# Binder variants against a bacterial DUF4288 domain-containing protein

A phenylalanine in a loop of the target, a bacterial DUF4288 domain-containing protein, lay against the third helix of a 74-residue minibinder. All structures and binding effects here were computed, not measured, and may be mistaken.

Target sequence: MNQEVLMPWFAASAIMFVKYKDGKQNGYPVWENVHLIEATTPEEAEQKAIKRAKEDEGDSSGSFVWNDRPATWMFAGIRKILAVSHPDLNGTQFDGAEVTFSEFEVTTEADLNALVNGEDVRILYCAD

Starting binder: SLSIQELLDLIYNVQSELVEQLPEEEWESNIDELVEKAGKKVMGRPFPPRSKNVKQFYKLLVQAIIEKKKEENQ

The two are predicted to dock like this:
């Protein structure tokens, strides 16, 4: 009765995008990064995931380039949070860990917002 | 495509199998090779460029698996 999950885990899908520094944003390269988050509620997991995803923002001290253009990674939002479990996920070292990612592109800012909000959107799925 | 839960289970099972193919005294010294082999088995290819964070997750998981198996052998 009272011996269920004591250390709940969540998988949070963070949407990151490439912002070009020249201001000519003719497309949005996107990574969907999936993080493991230890939390007691989905609301707590979302807040922790936002903090973790923001750690991935940056331009590598000004050296980051995408498609030969100076750029920076920006956090757009948490698209999805799902409860997950595995009996051997013990310890704080897994909290925030990135377990997989997907790379794609959307065309417009409206498409980026639709993606983050879990709405239907056309994407260019990038093969690795 | 696999759900995230299915992916986690697959990574764990592949890493556990690979560890069991080595003698215990070789586990710690082969962590990087175990990670690379697990990634190739799970993804069907080597880790792609810019996958450092995911590779680190594989490393954390195999270290935890090794620790658990050492405790079971005590």
């Amino acid at each position: 009765m009272n011996q269920e999950v004591l250390m709940p885990w969540f998988a949070a899908s963070a949407i990151m995008f490439v912002k070009y520094k020249d201001g000519k944003q003719n497309g949005y390269p996107v990574w969907e990064n999936v993080h493991l988050i230890e939390a007691t509620t989905p609301e707590e997991a979302e807040q922790k995931a936002i903090k973790r995803a923001k750690e991935d923002e940056g331009d590598s001290s000004g050296s980051f380039v995408w498609n030969d253009r100076p750029a920076t990674w920006m956090f757009a939002g948490i698209r999805k949070i799902l409860a997950v479990s595995h009996p051997d996920l013990n310890g704080t070292q897994f909290d925030g860990a990135e377990v997989t990612f997907s790379e794609f592109e959307v065309t417009t800012e409206a498409d980026l917002n639709a993606l983050v909000n879990g709405e239907d959107v056309r994407i260019l799925y990038c093969a690795d | 495509s696999l759900s995230i839960q299915e992916l986690l289970d697959l990574i764990y099972n592949v890493q556990s199998e690979l560890v069991e193919q080595l003698p215990e005294e070789e586990w710690e010294s082969n962590i990087d090779e175990l990670v690379e082999k697990a990634g190739k088995k799970v993804m069907g290819r080597p880790f792609p460029p810019r996958s450092k964070n995911v590779k680190q997750f594989y490393k954390l998981l195999v270290q935890a698996i090794i620790e658990k198996k050492k405790e079971e052998n005590q």

That residue, target Phe94, adjoined a hydrophobic strand surface including Val34, Leu36 and Val99. Binder helices 1 and 3 covered this area, while a binder loop reached target Trp31, Trp66 and Asp128. Each variant was built on the incumbent, the best design so far, and compared with it. All substitutions were in the binder.

## 1. p.Asn53Tyr

Asn53, in helix 3, hydrogen-bonded to target Glu98. Against the target, p.Asn53Tyr made for an essentially unchanged binder in the prediction. Tyrosine lay against Glu98 without the hydrogen bond, so that bond seemed dispensable, or offset by ring packing. Asn53 stayed.

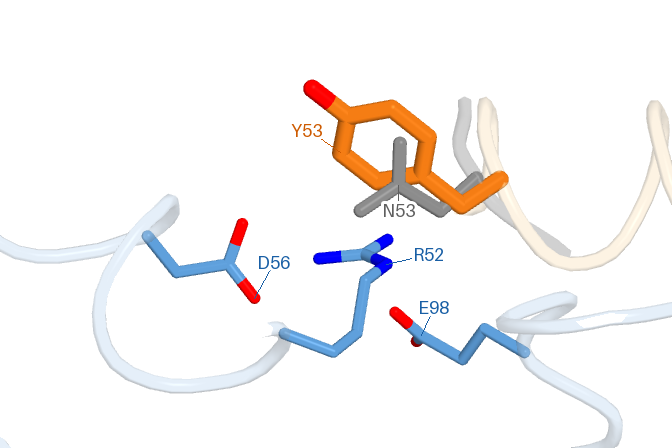
Close-up of p.Asn53Tyr (old side chain gray, new orange) with target Arg52, Asp56 and Glu98 in blue. Here and below, any dashes link polar atoms that lie close in one sampled model; the text follows the consensus of the predictions, so the two can differ.

## 2. p.Leu8Lys and p.Arg50Trp

Leu8, in helix 1, touched target Leu36, Val84 and Val99; Arg50, in the loop, rested on target Trp31 and Trp66. The predicted consequence was greatly weakened binding, and the pair was dropped. No reliable pose emerged. Burying a charge among aliphatic residues could have been costly, as could removing a cation from the tryptophan rings.

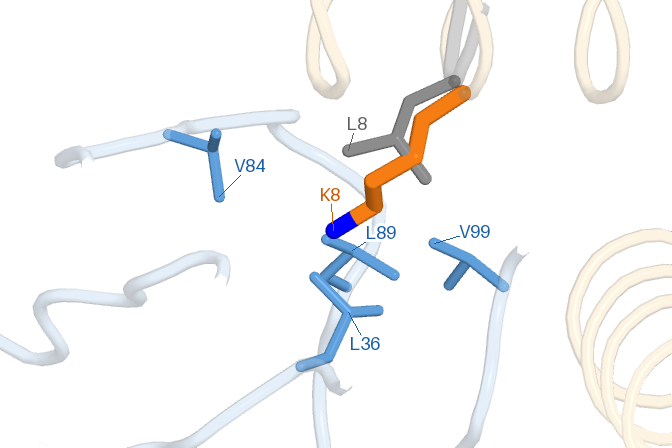
p.Leu8Lys, laid onto the earlier pose, with target Leu36, Val84, Leu89 and Val99.

## 3. p.Ile4Tyr and p.Phe57Gln

Ile4, in helix 1, contacted target Ala11 and Val34, and Phe57, in helix 3, sat among target Leu36, Phe94, Ala97 and Val99. On a quick pass, the pair seemed to hurt predicted binding badly and was discarded. The binder could not be placed with confidence. Tyrosine may have crowded position 4, or glutamine may have left the hydrophobic pocket underfilled.

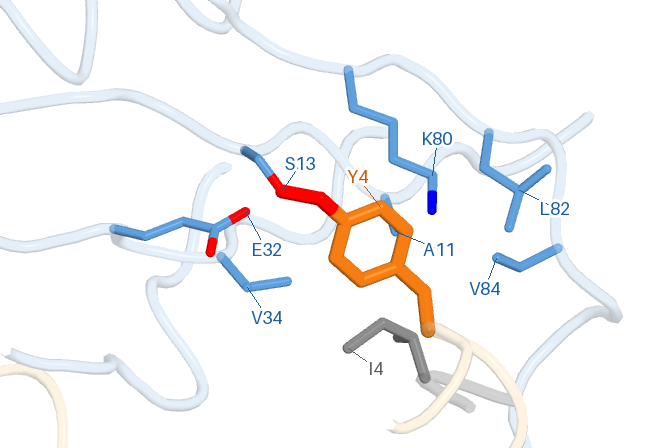
p.Ile4Tyr with nearby target residues, including Ala11, Val34, Leu82 and Val84.

## 4. p.Lys40Glu

Lys40, in helix 2, had no persistent contact with the target. Introduced into the incumbent, p.Lys40Glu produced a predicted gain in binding and was carried forward. Glutamate made no lasting contact either, so the interface did not explain the gain. An effect on the binder's own fold or charge balance was possible.

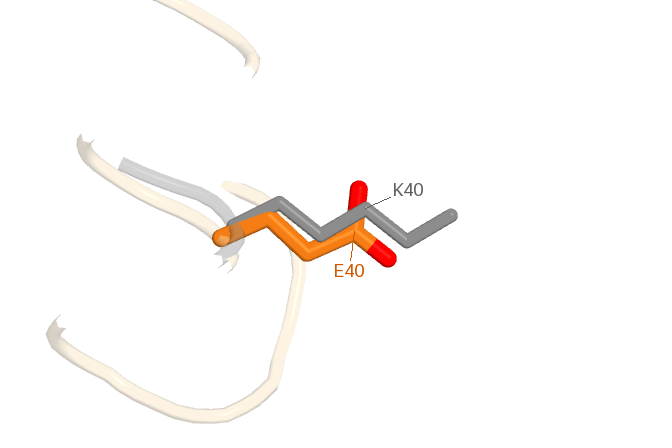
p.Lys40Glu, with no target residue close enough to be drawn.

## 5. p.Gln5Phe and p.Leu60Lys

Gln5, in helix 1, hydrogen-bonded to the backbone of target Ser85, and Leu60, in helix 3, touched target Gln93 and Phe94. With both replaced, computed affinity decreased, and the incumbent stood. Phe5 lay against target Ser85 and His86 without the bond. Lys60 kept leucine's neighbors and bonded to the Gln93 backbone, while binder Leu8 traded target Val84 for Leu89. Either that rearrangement or a charge beside Phe94 could have been responsible.

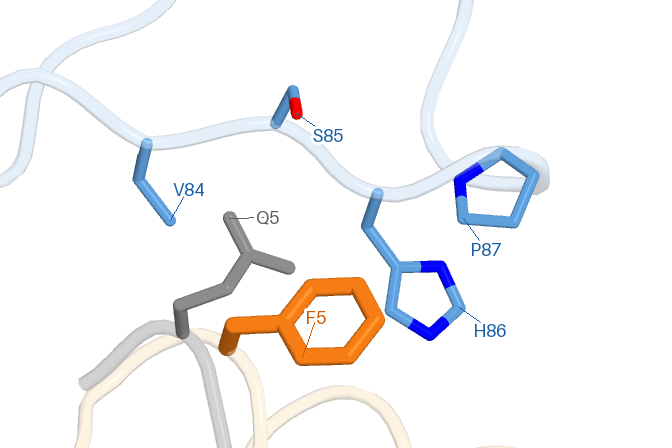
p.Gln5Phe with target Val84, Ser85, His86 and Pro87.

## 6. p.Ile4Val and p.Gln56Asn

Ile4 met target Ala11 and Val34, whereas Gln56, in helix 3, had no regular partner on the target. The pair made for a binder of about the same predicted strength and was not adopted. Val4 held both contacts and added target Val84, and Asn56 stayed clear of the interface. Both substitutions shortened a side chain while preserving its character.

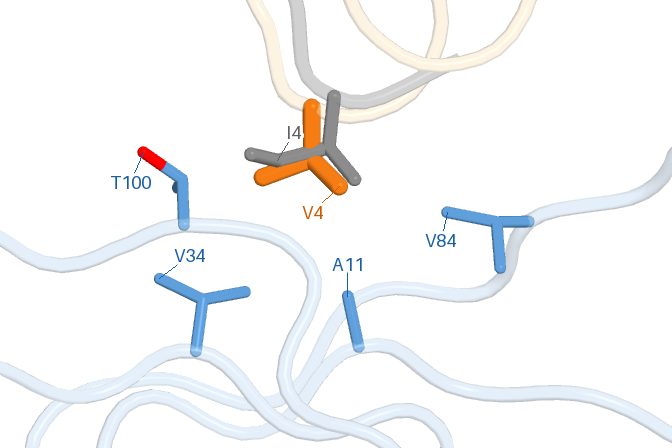
p.Ile4Val with target Ala11, Val34, Val84 and Thr100.

## 7. p.Ile4Val

The same substitution next to target Ala11 and Val34 was made alone. The modelled consequence was preserved binding, and Ile4 remained. Valine again touched target Ala11, Val34 and Val84. Isoleucine's extra carbon apparently mattered little, and the comparison with variant 6 implied that p.Gln56Asn was also close to neutral.

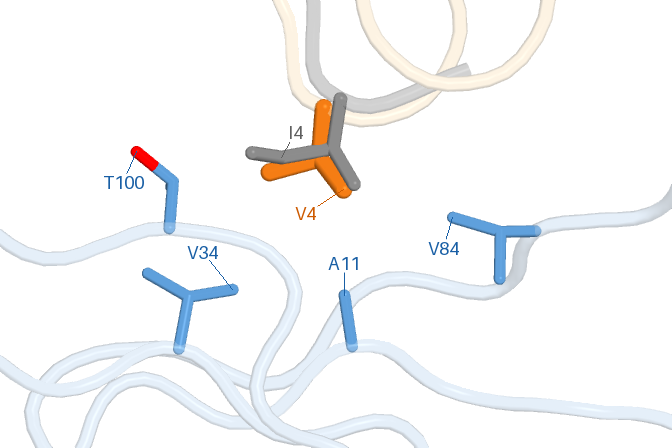
p.Ile4Val among target Ala11, Val34, Val84 and Thr100.

## 8. p.Gln5Val and p.Phe57Tyr

Gln5 bonded to the target Ser85 backbone, and Phe57 contacted target Leu36, Phe94, Ala97, Glu98 and Val99. At first look, the pair seemed to help predicted binding, and it entered the incumbent. Tyr57 kept Phe94, Ala97 and Val99 and gained a hydrogen bond to target His86. Val5 gave up the backbone bond and leaned on target Val84, while binder Lys68 lost its salt bridge to target Asp88. A hydroxyl finding a partner at the pocket's rim was a plausible explanation, though neither substitution was isolated.

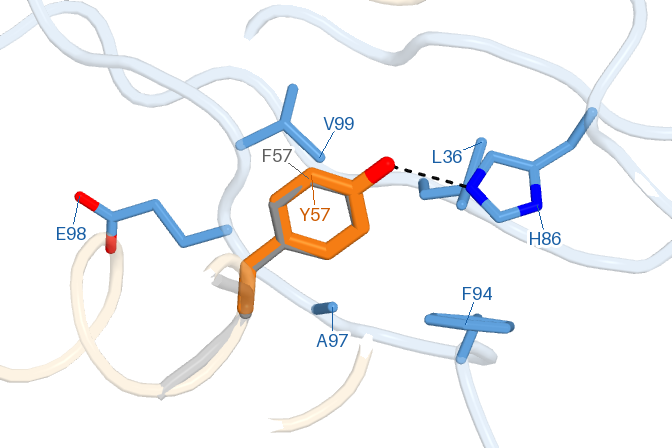
p.Phe57Tyr with target Leu36, His86, Phe94, Ala97, Glu98 and Val99.

## 9. p.Leu8Tyr and p.Arg50Lys

Leu8 now touched target Val84 and Val99, and Arg50 still lay on target Trp31 and Trp66. In the incumbent, these substitutions produced a large predicted loss in binding and were rejected. No dependable pose was found. Tyrosine may have been too bulky, and lysine, although positive, lacks the flat guanidinium group that stacks on aromatic rings. As in variant 2, the two positions could not be separated.

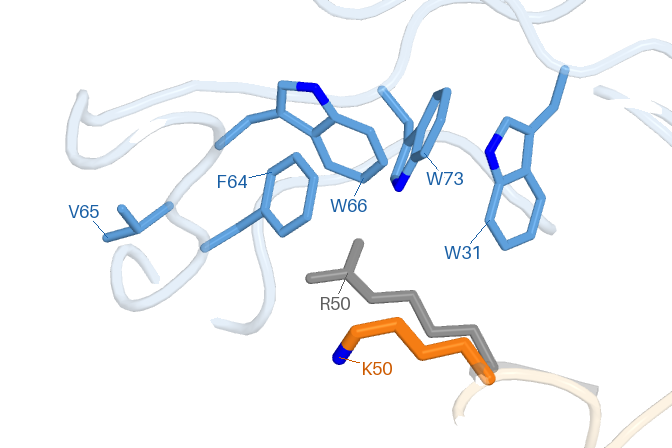
p.Arg50Lys, laid onto the earlier pose, with target Trp31, Phe64, Val65, Trp66 and Trp73.

## 10. p.Tyr58Lys

Tyr58, in helix 3, made no consistent target contact. With lysine there, predicted affinity fell far below the incumbent's, and tyrosine was retained. The complex had no trustworthy pose. Direct contacts offered no explanation, but the ring may have supported the binder's own helix packing.

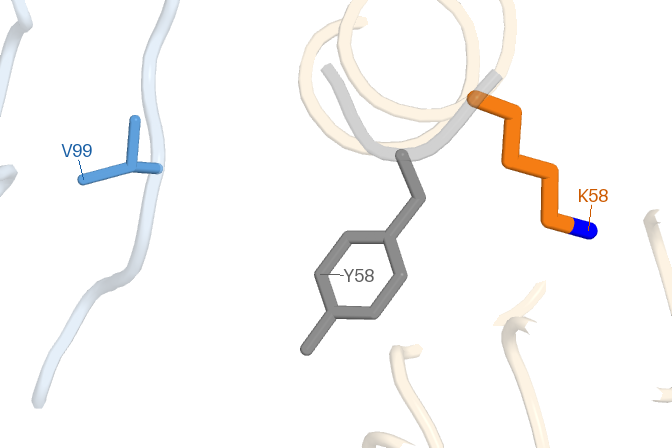
p.Tyr58Lys, laid onto the earlier pose, with target Val99.

## 11. p.Val5Gln and p.Leu8Ile

Val5 touched target Val84, and Leu8 touched both Val84 and Val99. The pair made for a better predicted binder and became part of the incumbent. The restored Gln5 recovered its bond to the target Ser85 backbone, and Ile8 contacted Val84 only. Binder Leu7 picked up target Val99, and binder Tyr57 reached target Leu36. The bond, better seating of the helices, or both could have accounted for the gain.

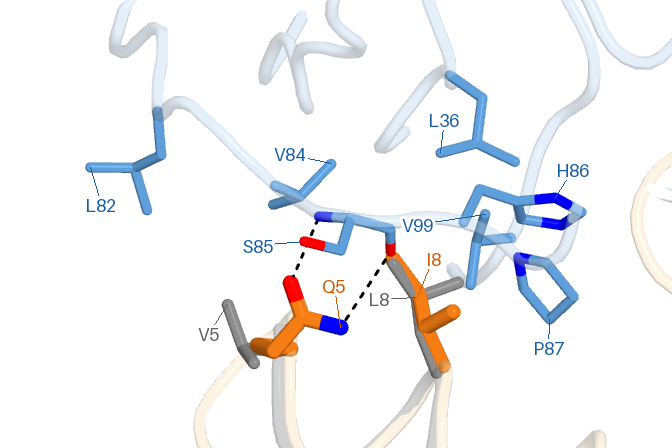
p.Leu8Ile and p.Val5Gln with target residues including Leu36, Val84, Ser85 and Val99.

## 12. p.Gln5Arg and p.Pro49Asp

Gln5 touched and bonded to target Ser85, while Pro49, in the loop, only grazed target Phe101 and Asp128. The computed consequence was much weaker binding, so neither substitution was kept. Arg5 turned to target Leu82 and Val84 and bonded to the Ala83 backbone. Asp49 made no steady contact, and the contacts just gained by binder Leu7 and Tyr57 disappeared. Arginine may have displaced helix 1, or the loop may have needed proline's rigidity.

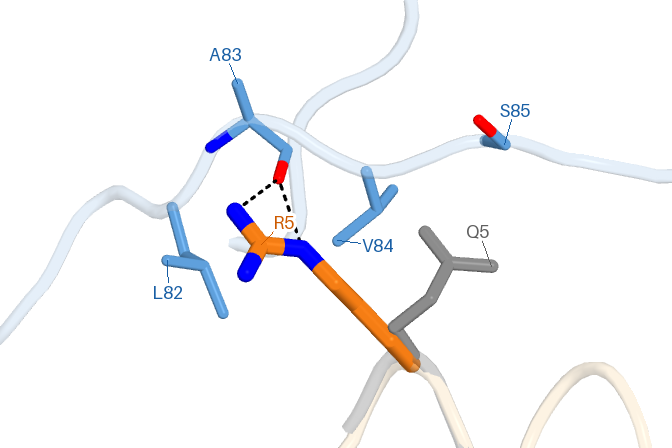
p.Gln5Arg with target Leu82, Ala83, Val84 and Ser85.

## 13. p.Gln5Leu and p.Leu61His

Gln5 engaged target Ser85, and Leu61, in helix 3, rested on target Phe94. On a quick pass, the pair appeared to hurt modelled binding severely and was set aside. Leu5 touched only target Val84, while His61 met target Leu89 and Phe94. Both the Ser85 bond and the bond from binder Tyr57 to target His86 were lost. Those losses, or a polar imidazole on a hydrophobic patch, may have explained the drop.

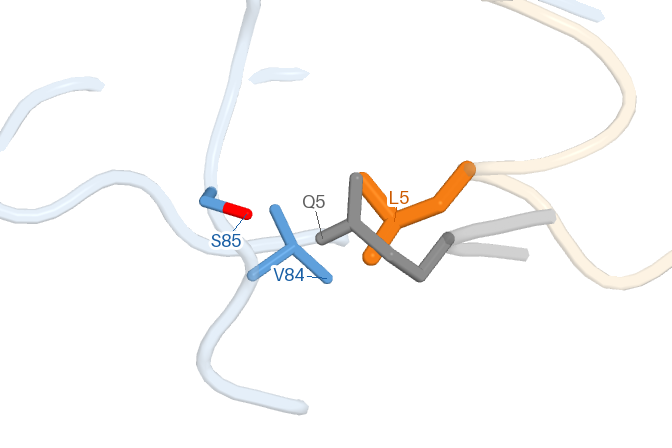
p.Gln5Leu with target Val84 and Ser85.

## 14. p.Gln5Leu and p.Arg45Lys

Gln5 held its bond to target Ser85, and Arg45, in the loop, formed a salt bridge with target Asp128. Introduced together, the substitutions produced a large loss in predicted binding and were not retained. The pose shifted, and neither new residue stayed in contact with the target. Binder Leu7, Ile8 and Pro48 also lost contacts. Removing polar anchors on separate parts of the interface may have let the binder slip.

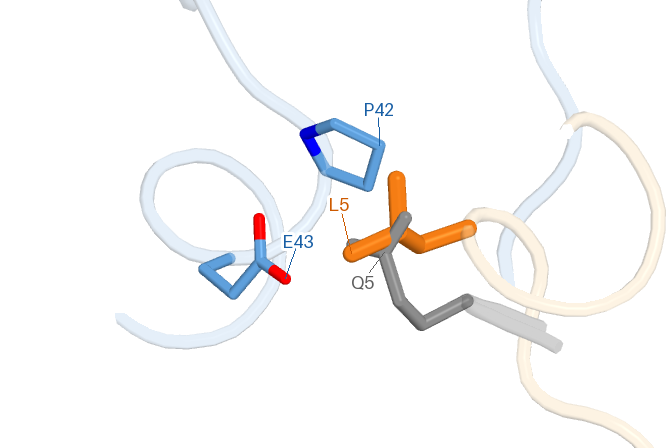
p.Gln5Leu, with the old binder laid onto the new pose, and target Pro42 and Glu43.

## 15. p.Ile4Val

In this incumbent, Ile4 touched only target Val34. With valine, predicted affinity roughly matched the incumbent's, so Ile4 stayed. Val4 contacted target Ala11 and Val34, again suggesting that either branched aliphatic residue suited this spot.

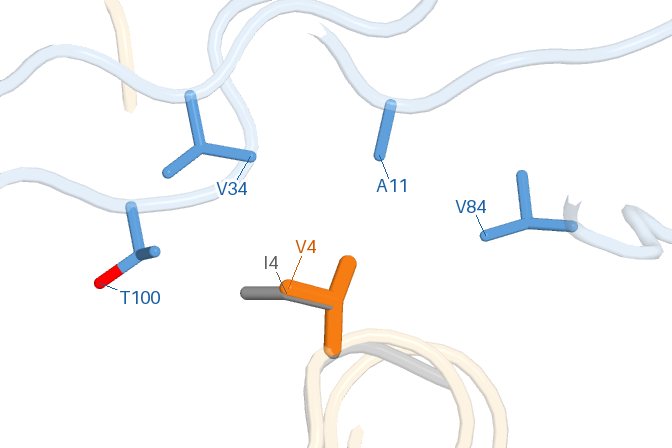
p.Ile4Val beside target Ala11, Val34, Val84 and Thr100.

## 16. p.Gln5Glu and p.Tyr57Phe

Gln5 bonded to target Ser85, and Tyr57 filled the pocket by target Phe94 while bonding to His86. The pair made for a far worse predicted binder and was discarded. Glu5 still bonded to the Ser85 backbone, so that bond alone was not enough. Phe57 kept the hydrophobic contacts but lost His86, and binder Tyr12 left target Pro87 and Leu89. The result fit a role for the hydroxyl, although a new negative charge near the target's Asp88 loop could also have contributed.

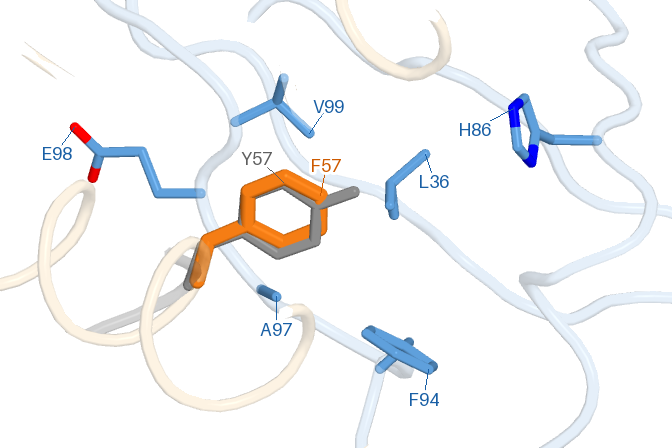
p.Tyr57Phe with target Leu36, His86, Phe94, Ala97, Glu98 and Val99.

## Final design and the target's preferences

The best design was variant 11, carrying p.Leu8Ile, p.Lys40Glu and p.Phe57Tyr relative to the start. It was predicted to bind far better than the starting binder, with a confidently modelled interface.

Final binder: SLSIQELIDLIYNVQSELVEQLPEEEWESNIDELVEKAGEKVMGRPFPPRSKNVKQYYKLLVQAIIEKKKEENQ

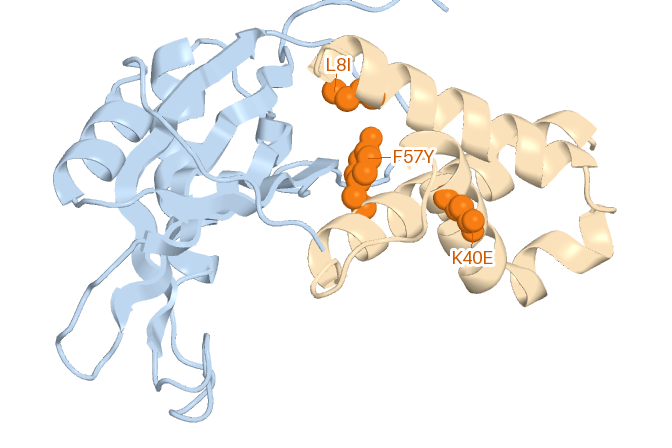
The final complex, with the target pale blue, the binder pale orange and side chains differing from the start as orange spheres.

The predictions favored a hydrophobic center with polar anchors around it. On helix 3, that meant tyrosine at 57, its ring against target Leu36, Phe94, Ala97 and Val99 and its hydroxyl at His86. Binder Val54 and Leu61 flanked it, covering target Glu98 to Phe101 and Phe94, respectively. On helix 1, they favored isoleucine or valine at 4, isoleucine at 8 against target Val84, and glutamine at 5 for the Ser85 backbone, with binder Leu7 and Tyr12 extending the packing. In the loop, they favored Arg45 for target Asp128 and Arg50 for Trp31 and Trp66. Away from the interface, they preferred glutamate to lysine at 40 and tyrosine to lysine at 58.

The predictions disfavored variants with tyrosine at 4 or 8, lysine at 8 or 60, glutamine at 57, histidine at 61, aspartate at 49, or either loop arginine replaced. Those substitutions all came in pairs, so their individual costs remained uncertain.